The starting design is a nanobody that sits against a helical face of phosphoheptose isomerase, touching it with all three CDR loops and part of its framework. Every structure and binding outcome here is a prediction from modeling, with nothing measured.

Target: MSKIIYVDIDETICYYDEPLEDFNYALAKPNHEAIELMNEMYDLGNTIIYWTARGTITGIDWYDLTKSQFKEWGVKYHDLRMGKPAYDLFICDKTKRMDELV

Starting design: EVQLLESGGGEVQPGGSLRLSCAASGFTVGTSAMSWYRQAPGKQREWVSTIYSVGSIGYAESVKGRFTISRDNAKNTLYLQMSSLRAEDTAVYYCATLEIDWDDDDFSYYYYWGQGTLVTVKP

Backbone model:
């Protein structure tokens, strides 16, 4: 059964060696285990949509950098959406953290 | 129970070749993504290559053109053909498989790892 899956980017399919300062997303390093999971879900027929708060607070357009990173990392996706709301906590009945086991 | 057993490691001269094997049991090779990772002494484990269930393949930039991942579904075995080996390829090589388990509108996933096989490229 195919699913529609929205996926965050930072701290989800990539990580940083140091806490981010000045929103320097170019420093992101790929989390290949997470990317493998999402790519396999893509290959199994699910719709994979990446949705990011990159640039939401600052108004800076990070789309081209993010798309270039996806090409470099080998990310498979149907859509990349900017404009995710910036929040401290998201409470929802349909959510999962990437590092959880069920 | 999923089990993965790597073999084929050993010592080799620079420029040499080795073929690693990963014998799988408890699942069918070709029904899930399988990958090779490696870990050199004092370093973090790094991704080498993945073959996805549909057969698409990814390689780390450092091995592209020198390593070839493949699988033999009849033997339930994953392979890594390594050529043009360099000192920096010295590491313990791990086979891994990803299992995705759906339960209604939720999912869990499990990574299974072999115990590794040592590849040493002499200086």
């Amino acid at each position: 059964m195919s699913k529609i899956i929205y996926v965050d980017i930072d701290e989800t399919i990539c990580y940083y060696d140091e806490p981010l300062e000045d929103f320097n997303y170019a420093l992101a390093k790929p989390n290949h285990e997470a990317i493998e999971l999402m790519n396999e879900m893509y290959d199994l027929g699910n719709t994979i949509i990446y949705w990011t708060a990159r640039g939401t607070i600052t108004g800076i357009d990070w789309y081209d950098l993010t798309k270039s990173q996806f090409k470099e990392w080998g990310v498979k996706y149907h859509d990349l959406r900017m404009g995710k709301p910036a929040y401290d906590l998201f409470i929802c009945d349909k959510t999962k953290r990437m590092d959880e086991l069920v | 129970e999923v089990q993965l057993l790597e073999s084929g490691g050993g010592e080799v001269q620079p420029g040499g070749s080795l073929r690693l094997s990963c014998a799988a049991s408890g699942f069918t090779v070709g029904t899930s993504a399988m990958s090779w990772y490696r870990q050199a002494p004092g370093k973090q484990r790094e991704w080498v290559s993945t073959i996805y269930s549909v057969g698409s393949i990814g390689y780390a930039e450092s091995v592209k053109g020198r390593f070839t991942i493949s699988r033999d579904n009849a033997k339930n075995t994953l392979y890594l053909q390594m050529s043009s080996l360099r000192a920096e390829d010295t590491a313990v090589y791990y086979c891994a498989t990803l299992e995705i388990d759906w339960d209604d509108d939720d999912f869990s996933y499990y990574y299974y790892w072999g115990q590794g096989t040592l590849v040493t490229v002499k200086p």

Numbering runs sequentially along each chain, without an antibody scheme. The binder's Tyr37, Trp47, Thr50 and Tyr111 hydrogen-bond to target Glu36, while its Ala33 backbone and Ser53 hold target Glu40. Alongside this acidic stretch, CDR3 covers the target's hydrophobic Leu37 and Met41. Each trial makes swaps in the baseline, the best design so far.

Trial 1 is A33K/D105Y, which, according to the prediction, makes the binder far worse at holding the target. Binder Ala33 rests on target Glu40 and binder Asp105 pairs with target Lys3, but the variant finds no reliable pose. Lysine's charge suits a glutamate neighbor, though its length may not fit.

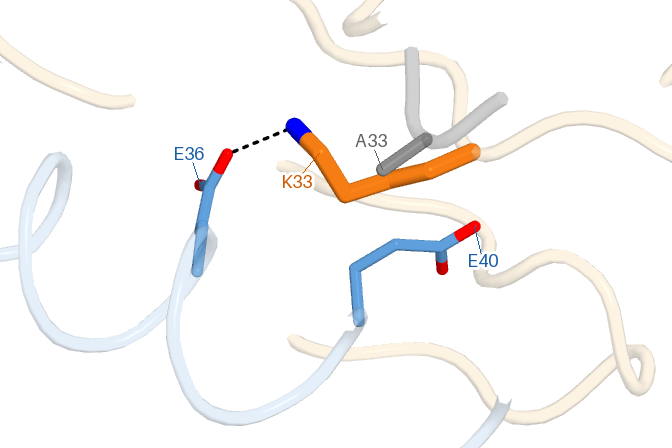
A33K near target Glu36 and Glu40, with the old side chain gray, the new one orange and target residues blue. Dashes in these pictures mark polar contacts in a single prediction; the description keeps to bonds found in a majority of the models.

In trial 2, the Y52R/W102F variant is predicted to engage the target far less strongly than the baseline. Binder Tyr52 lies along the acidic helix and hydrogen-bonds to target Asn39, while binder Trp102 covers target Lys3 and Met41. The variant cannot be placed confidently; perhaps flexible arginine is a poor substitute for a flat ring.

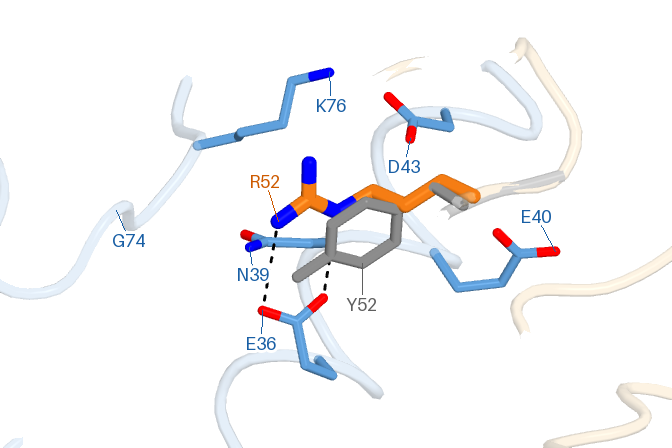
Y52R among target Glu36, Asn39, Glu40 and Asp43.

What Y109F/Y110L does in trial 3 is reduce predicted binding. Without its hydroxyl, binder residue 109 loses a hydrogen bond to the backbone of target Met98, although the ring now meets target Met41 and Leu101 as well as Leu37. Binder residue 110 gives up a glancing contact, and binder Trp47 releases target Glu36, so the cost has several possible sources.

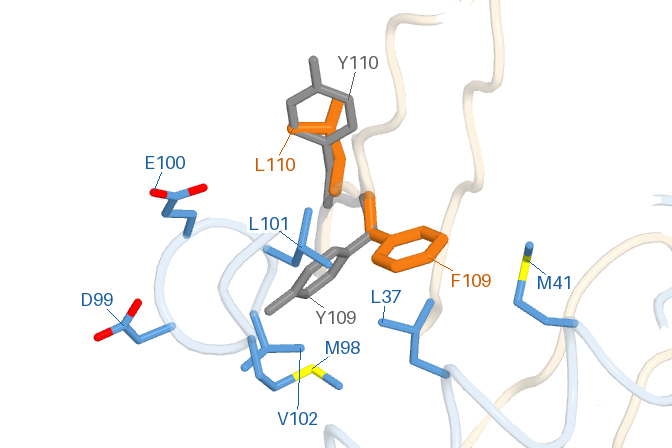
Y109F/Y110L beside target Leu37, Met41, Met98, Leu101 and Val102.

Once S32R/Y110E is introduced in trial 4, the modeled interaction stays about the same, and the baseline stands. Binder residue 32 still only grazes target Glu40, and binder Glu110 makes no lasting contact. The bond to target Met98 disappears here too, suggesting it is dispensable.

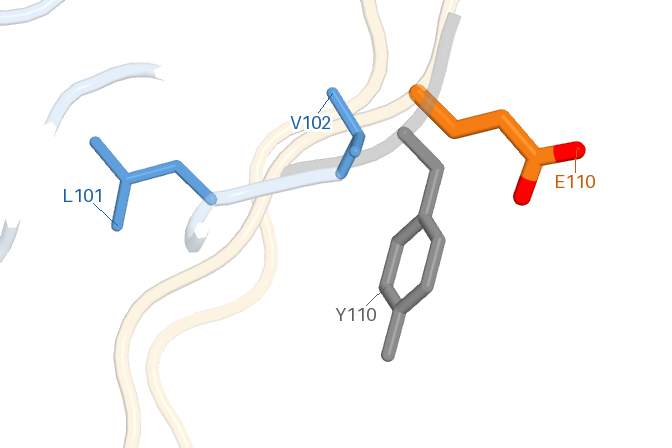
Y110E near target Leu101 and Val102.

Trial 5, A33K/S56D/Y110I, has a strongly unfavorable predicted effect on binding. No dependable pose emerges, even though aspartate could in principle replace binder Ser56's hydrogen bond to target Lys76 with a salt bridge. A33K, shared with trial 1, is a suspect, but has not been tested alone.

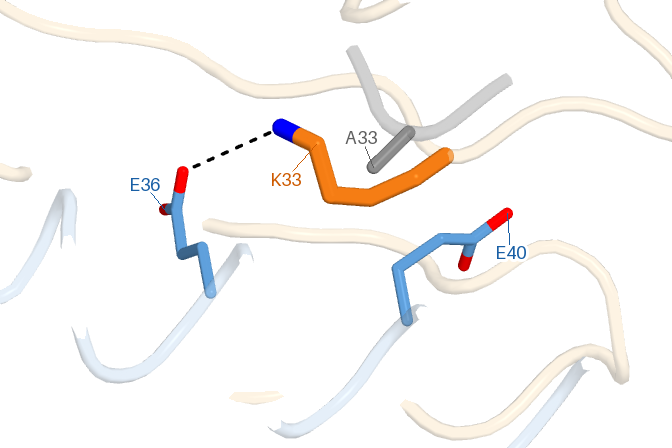
A33K beside target Glu36 and Glu40.

According to the prediction for trial 6, S35I/F107L leaves the binder with a much poorer grip. Binder Ser35 only brushes target Glu36, whereas binder Phe107 presses on target Leu37, Met41 and Lys96. With no trustworthy pose, crowding near the glutamate and thinner hydrophobic packing are both plausible.

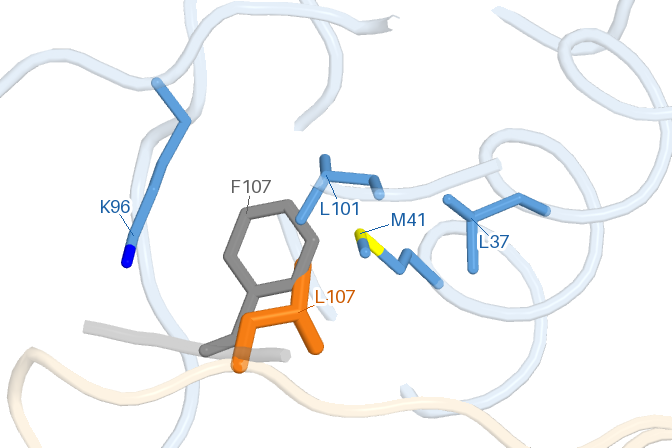
F107L with target Leu37, Met41, Lys96 and Leu101.

Trial 7's Y52N/S53G/I100L variant is expected to bind far more weakly than the baseline. It removes the binder's Tyr52 ring and the Ser53 hydroxyl that bonds to target Glu40, and reshapes a side chain lying on target Leu37 and Met41. Its placement is uncertain, and any of these could contribute.

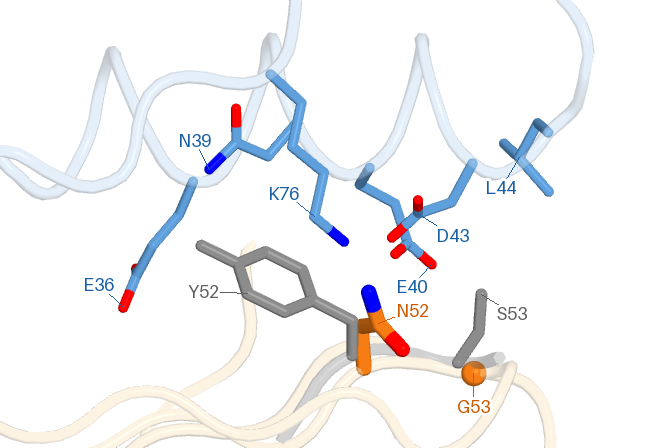
Y52N/S53G laid onto the baseline pose, near target Glu36, Asn39 and Glu40.

What A33V/S108T does in trial 8 is boost predicted binding, making this the new baseline. Binder Val33 still leans on target Glu40, though without alanine's backbone hydrogen bond, and binder Ser35 gains a bond to target Glu36. Binder Thr108, like the serine before it, has no stable contact. A snugger fit by valine is a reasonable guess, but the contacts do not clearly explain the gain.

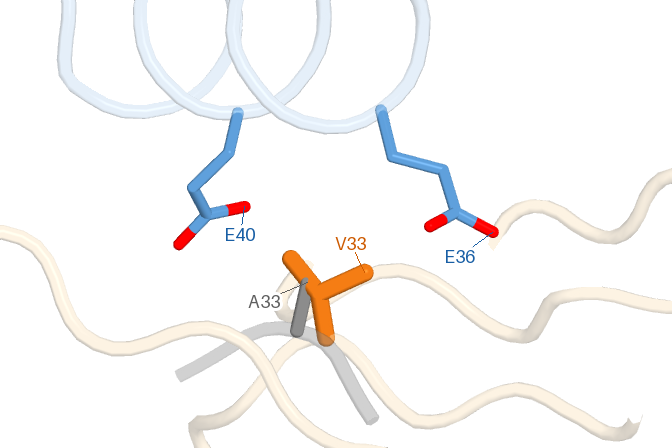
A33V next to target Glu36 and Glu40.

Once V54I/W102F/Y110R goes in for trial 9, the modeled interaction strengthens, and these swaps also join the baseline. Binder Phe102 keeps tryptophan's contacts with target Lys3 and Met41 and adds Ile5, so the smaller ring may nestle better. Binder Ile54 stays on target Asp43, while binder residue 110 lets go of target Val102.

Elsewhere, binder Asp104 forms a salt bridge to target Lys3, and CDR3 releases target Lys96. No single swap can take the credit, but W102F's presence here points suspicion at Y52R in trial 2.

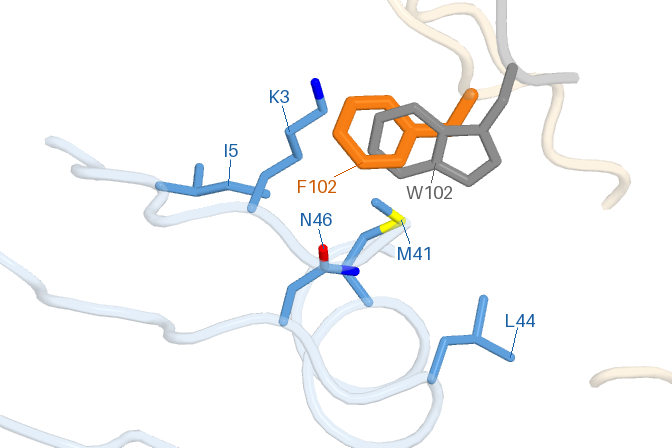
W102F among target Lys3, Ile5, Met41 and Leu44.

For trial 10, V33Y/Y111H, the computed effect on binding is sharply unfavorable. Binder Tyr111 hydrogen-bonds to target Glu36 and the backbone of target Glu33. Histidine may fall short of them, and tyrosine may be too bulky at binder position 33, but there is no convincing pose to check.

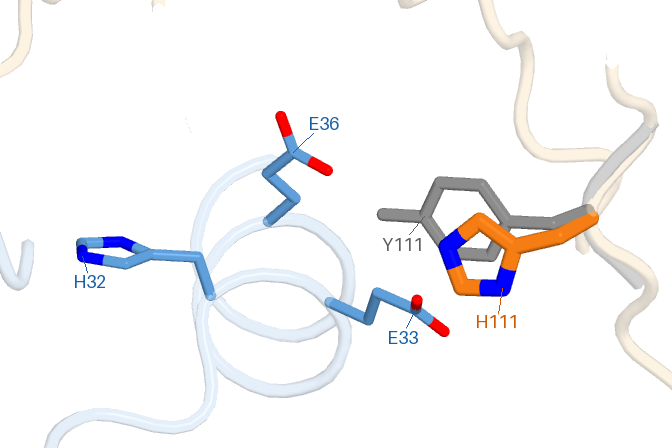
Y111H laid onto the baseline pose, near target His32, Glu33 and Glu36.

In trial 11, the prediction says S35N/L98I/D104T makes the binder much worse at holding on. Threonine cannot keep binder Asp104's salt bridge to target Lys3, and isoleucine branches differently from binder Leu98, which rests on target Glu36 and Leu37. The modeled complex is too uncertain to separate these effects from S35N.

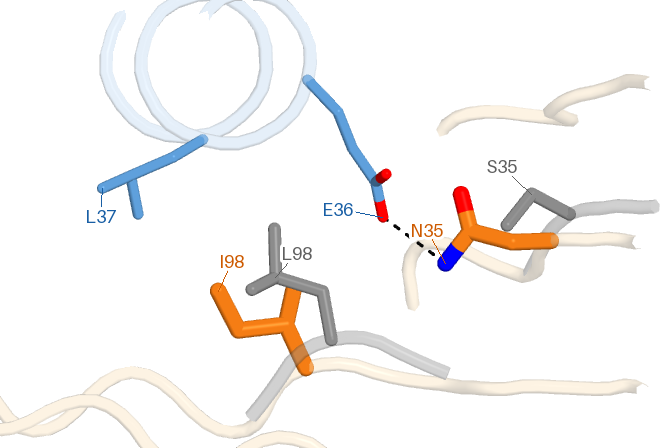
S35N/L98I beside target Glu36 and Leu37.

The S56Y/F107L variant of trial 12 is predicted to engage far less strongly than the baseline. Binder Tyr56 lies against target Lys76 but loses serine's hydrogen bond to it. Binder Leu107 keeps target Met41 and Leu101 but no longer reaches Leu37, suggesting that it takes a ring to span this patch.

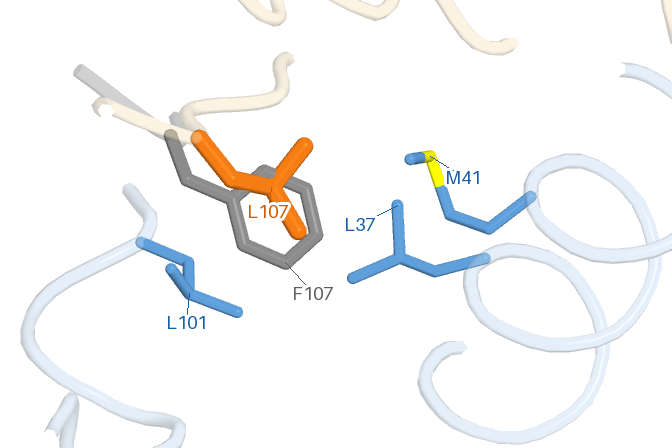
F107L against target Leu37, Met41 and Leu101.

What V33N/E99Q does in trial 13 is cut predicted binding steeply. Binder Val33 touches target Glu40, binder Glu99 has no regular target partner, and the variant has no settled pose. Polar asparagine may pack less well than valine, though an indirect effect on CDR3 is also possible.

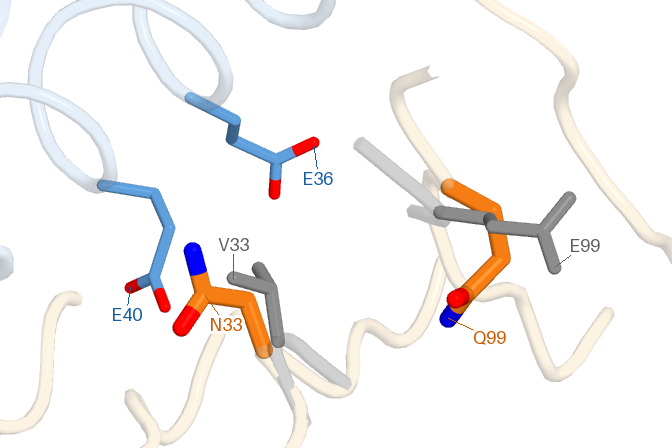
V33N/E99Q laid onto the baseline pose, with target Glu36 and Glu40.

With S53E/F107Y introduced in trial 14, the modeled interaction weakens greatly. Binder Glu53 puts a negative charge beside target Glu40, replacing hydrogen bonding with likely repulsion. Binder Tyr107 retains target Met41 but loses Leu37 and Leu101, perhaps because its hydroxyl suits that greasy surface poorly.

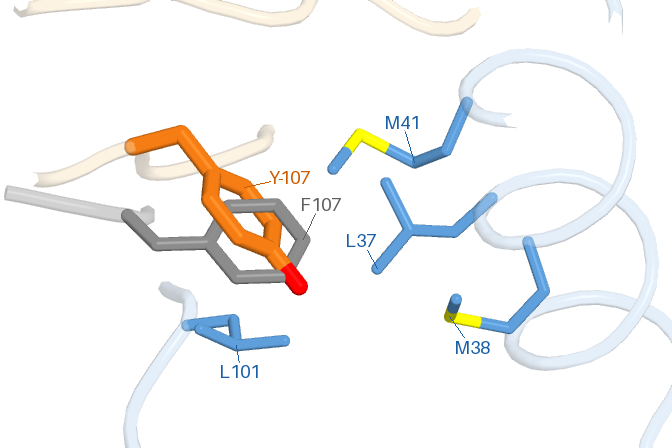
F107Y near target Leu37, Met38, Met41 and Leu101.

Trial 15, S53T/F107H, comes out as highly unfavorable for predicted binding, with no credible pose. Threonine keeps a hydroxyl for target Glu40 but adds a methyl that may crowd it. Histidine offers the hydrophobic patch a smaller, more polar ring than phenylalanine.

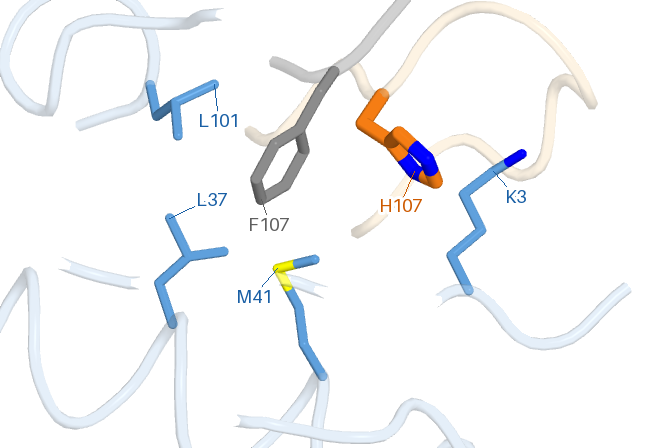
F107H with target Lys3, Leu37, Met41 and Leu101.

By the prediction for trial 16, Y52H/S53W/Y109L greatly loosens the binder's hold. The swaps disturb the binder's hydrogen-bonding partners for target Asn39 and Glu40 and remove a ring from target Leu37, Leu101 and Val102. Where the new side chains would sit is unresolved.

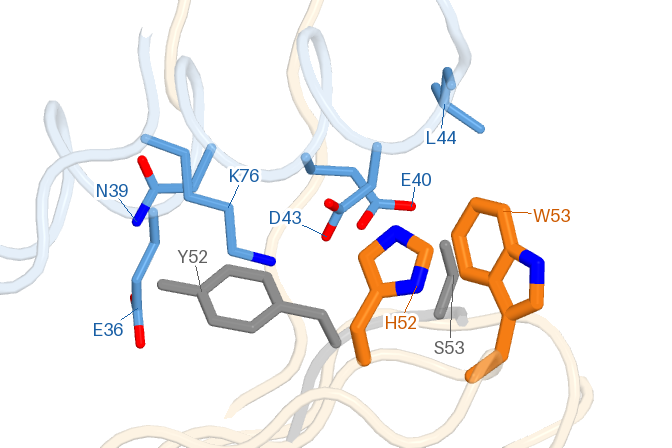
Y52H/S53W laid onto the baseline pose, near target Glu36, Asn39, Glu40 and Asp43.

The best design overall comes from trial 9. It carries A33V/V54I/W102F/S108T/Y110R and is predicted to bind far better than the start, with a confidently modeled interface.

Final design: EVQLLESGGGEVQPGGSLRLSCAASGFTVGTSVMSWYRQAPGKQREWVSTIYSIGSIGYAESVKGRFTISRDNAKNTLYLQMSSLRAEDTAVYYCATLEIDFDDDDFTYRYYWGQGTLVTVKP

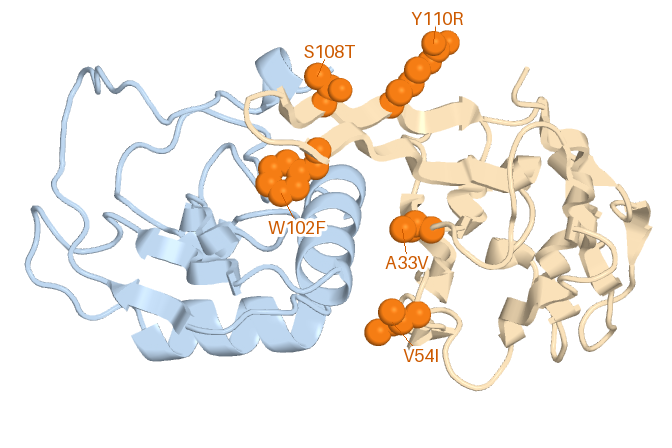
The final complex, with the target pale blue, the binder pale orange and the changed side chains as orange spheres.

So what does this target want? Because the swaps come in groups, lessons about single positions are inferences. Along the target's Glu33, Glu36, Asn39 and Glu40, the predictions favor neutral hydrogen-bond donors: binder Tyr37, Thr50, Tyr52, Ser53 and Tyr111. Binder position 33 does best small and nonpolar. Over the target's Leu37, Met41 and Leu101, the predictions favor a hydrophobic cover of binder Leu98, Ile100, Phe102, Phe107 and Tyr109. At the edges, binder Ser56 and Asp104 give target lysines polar partners, while binder positions 32 and 110 appear tolerant of change.

The predictions argue against large or polar side chains at binder position 33, against giving up its Tyr52 or Phe107, and against replacing its Ser53, particularly with a negative charge facing target Glu40.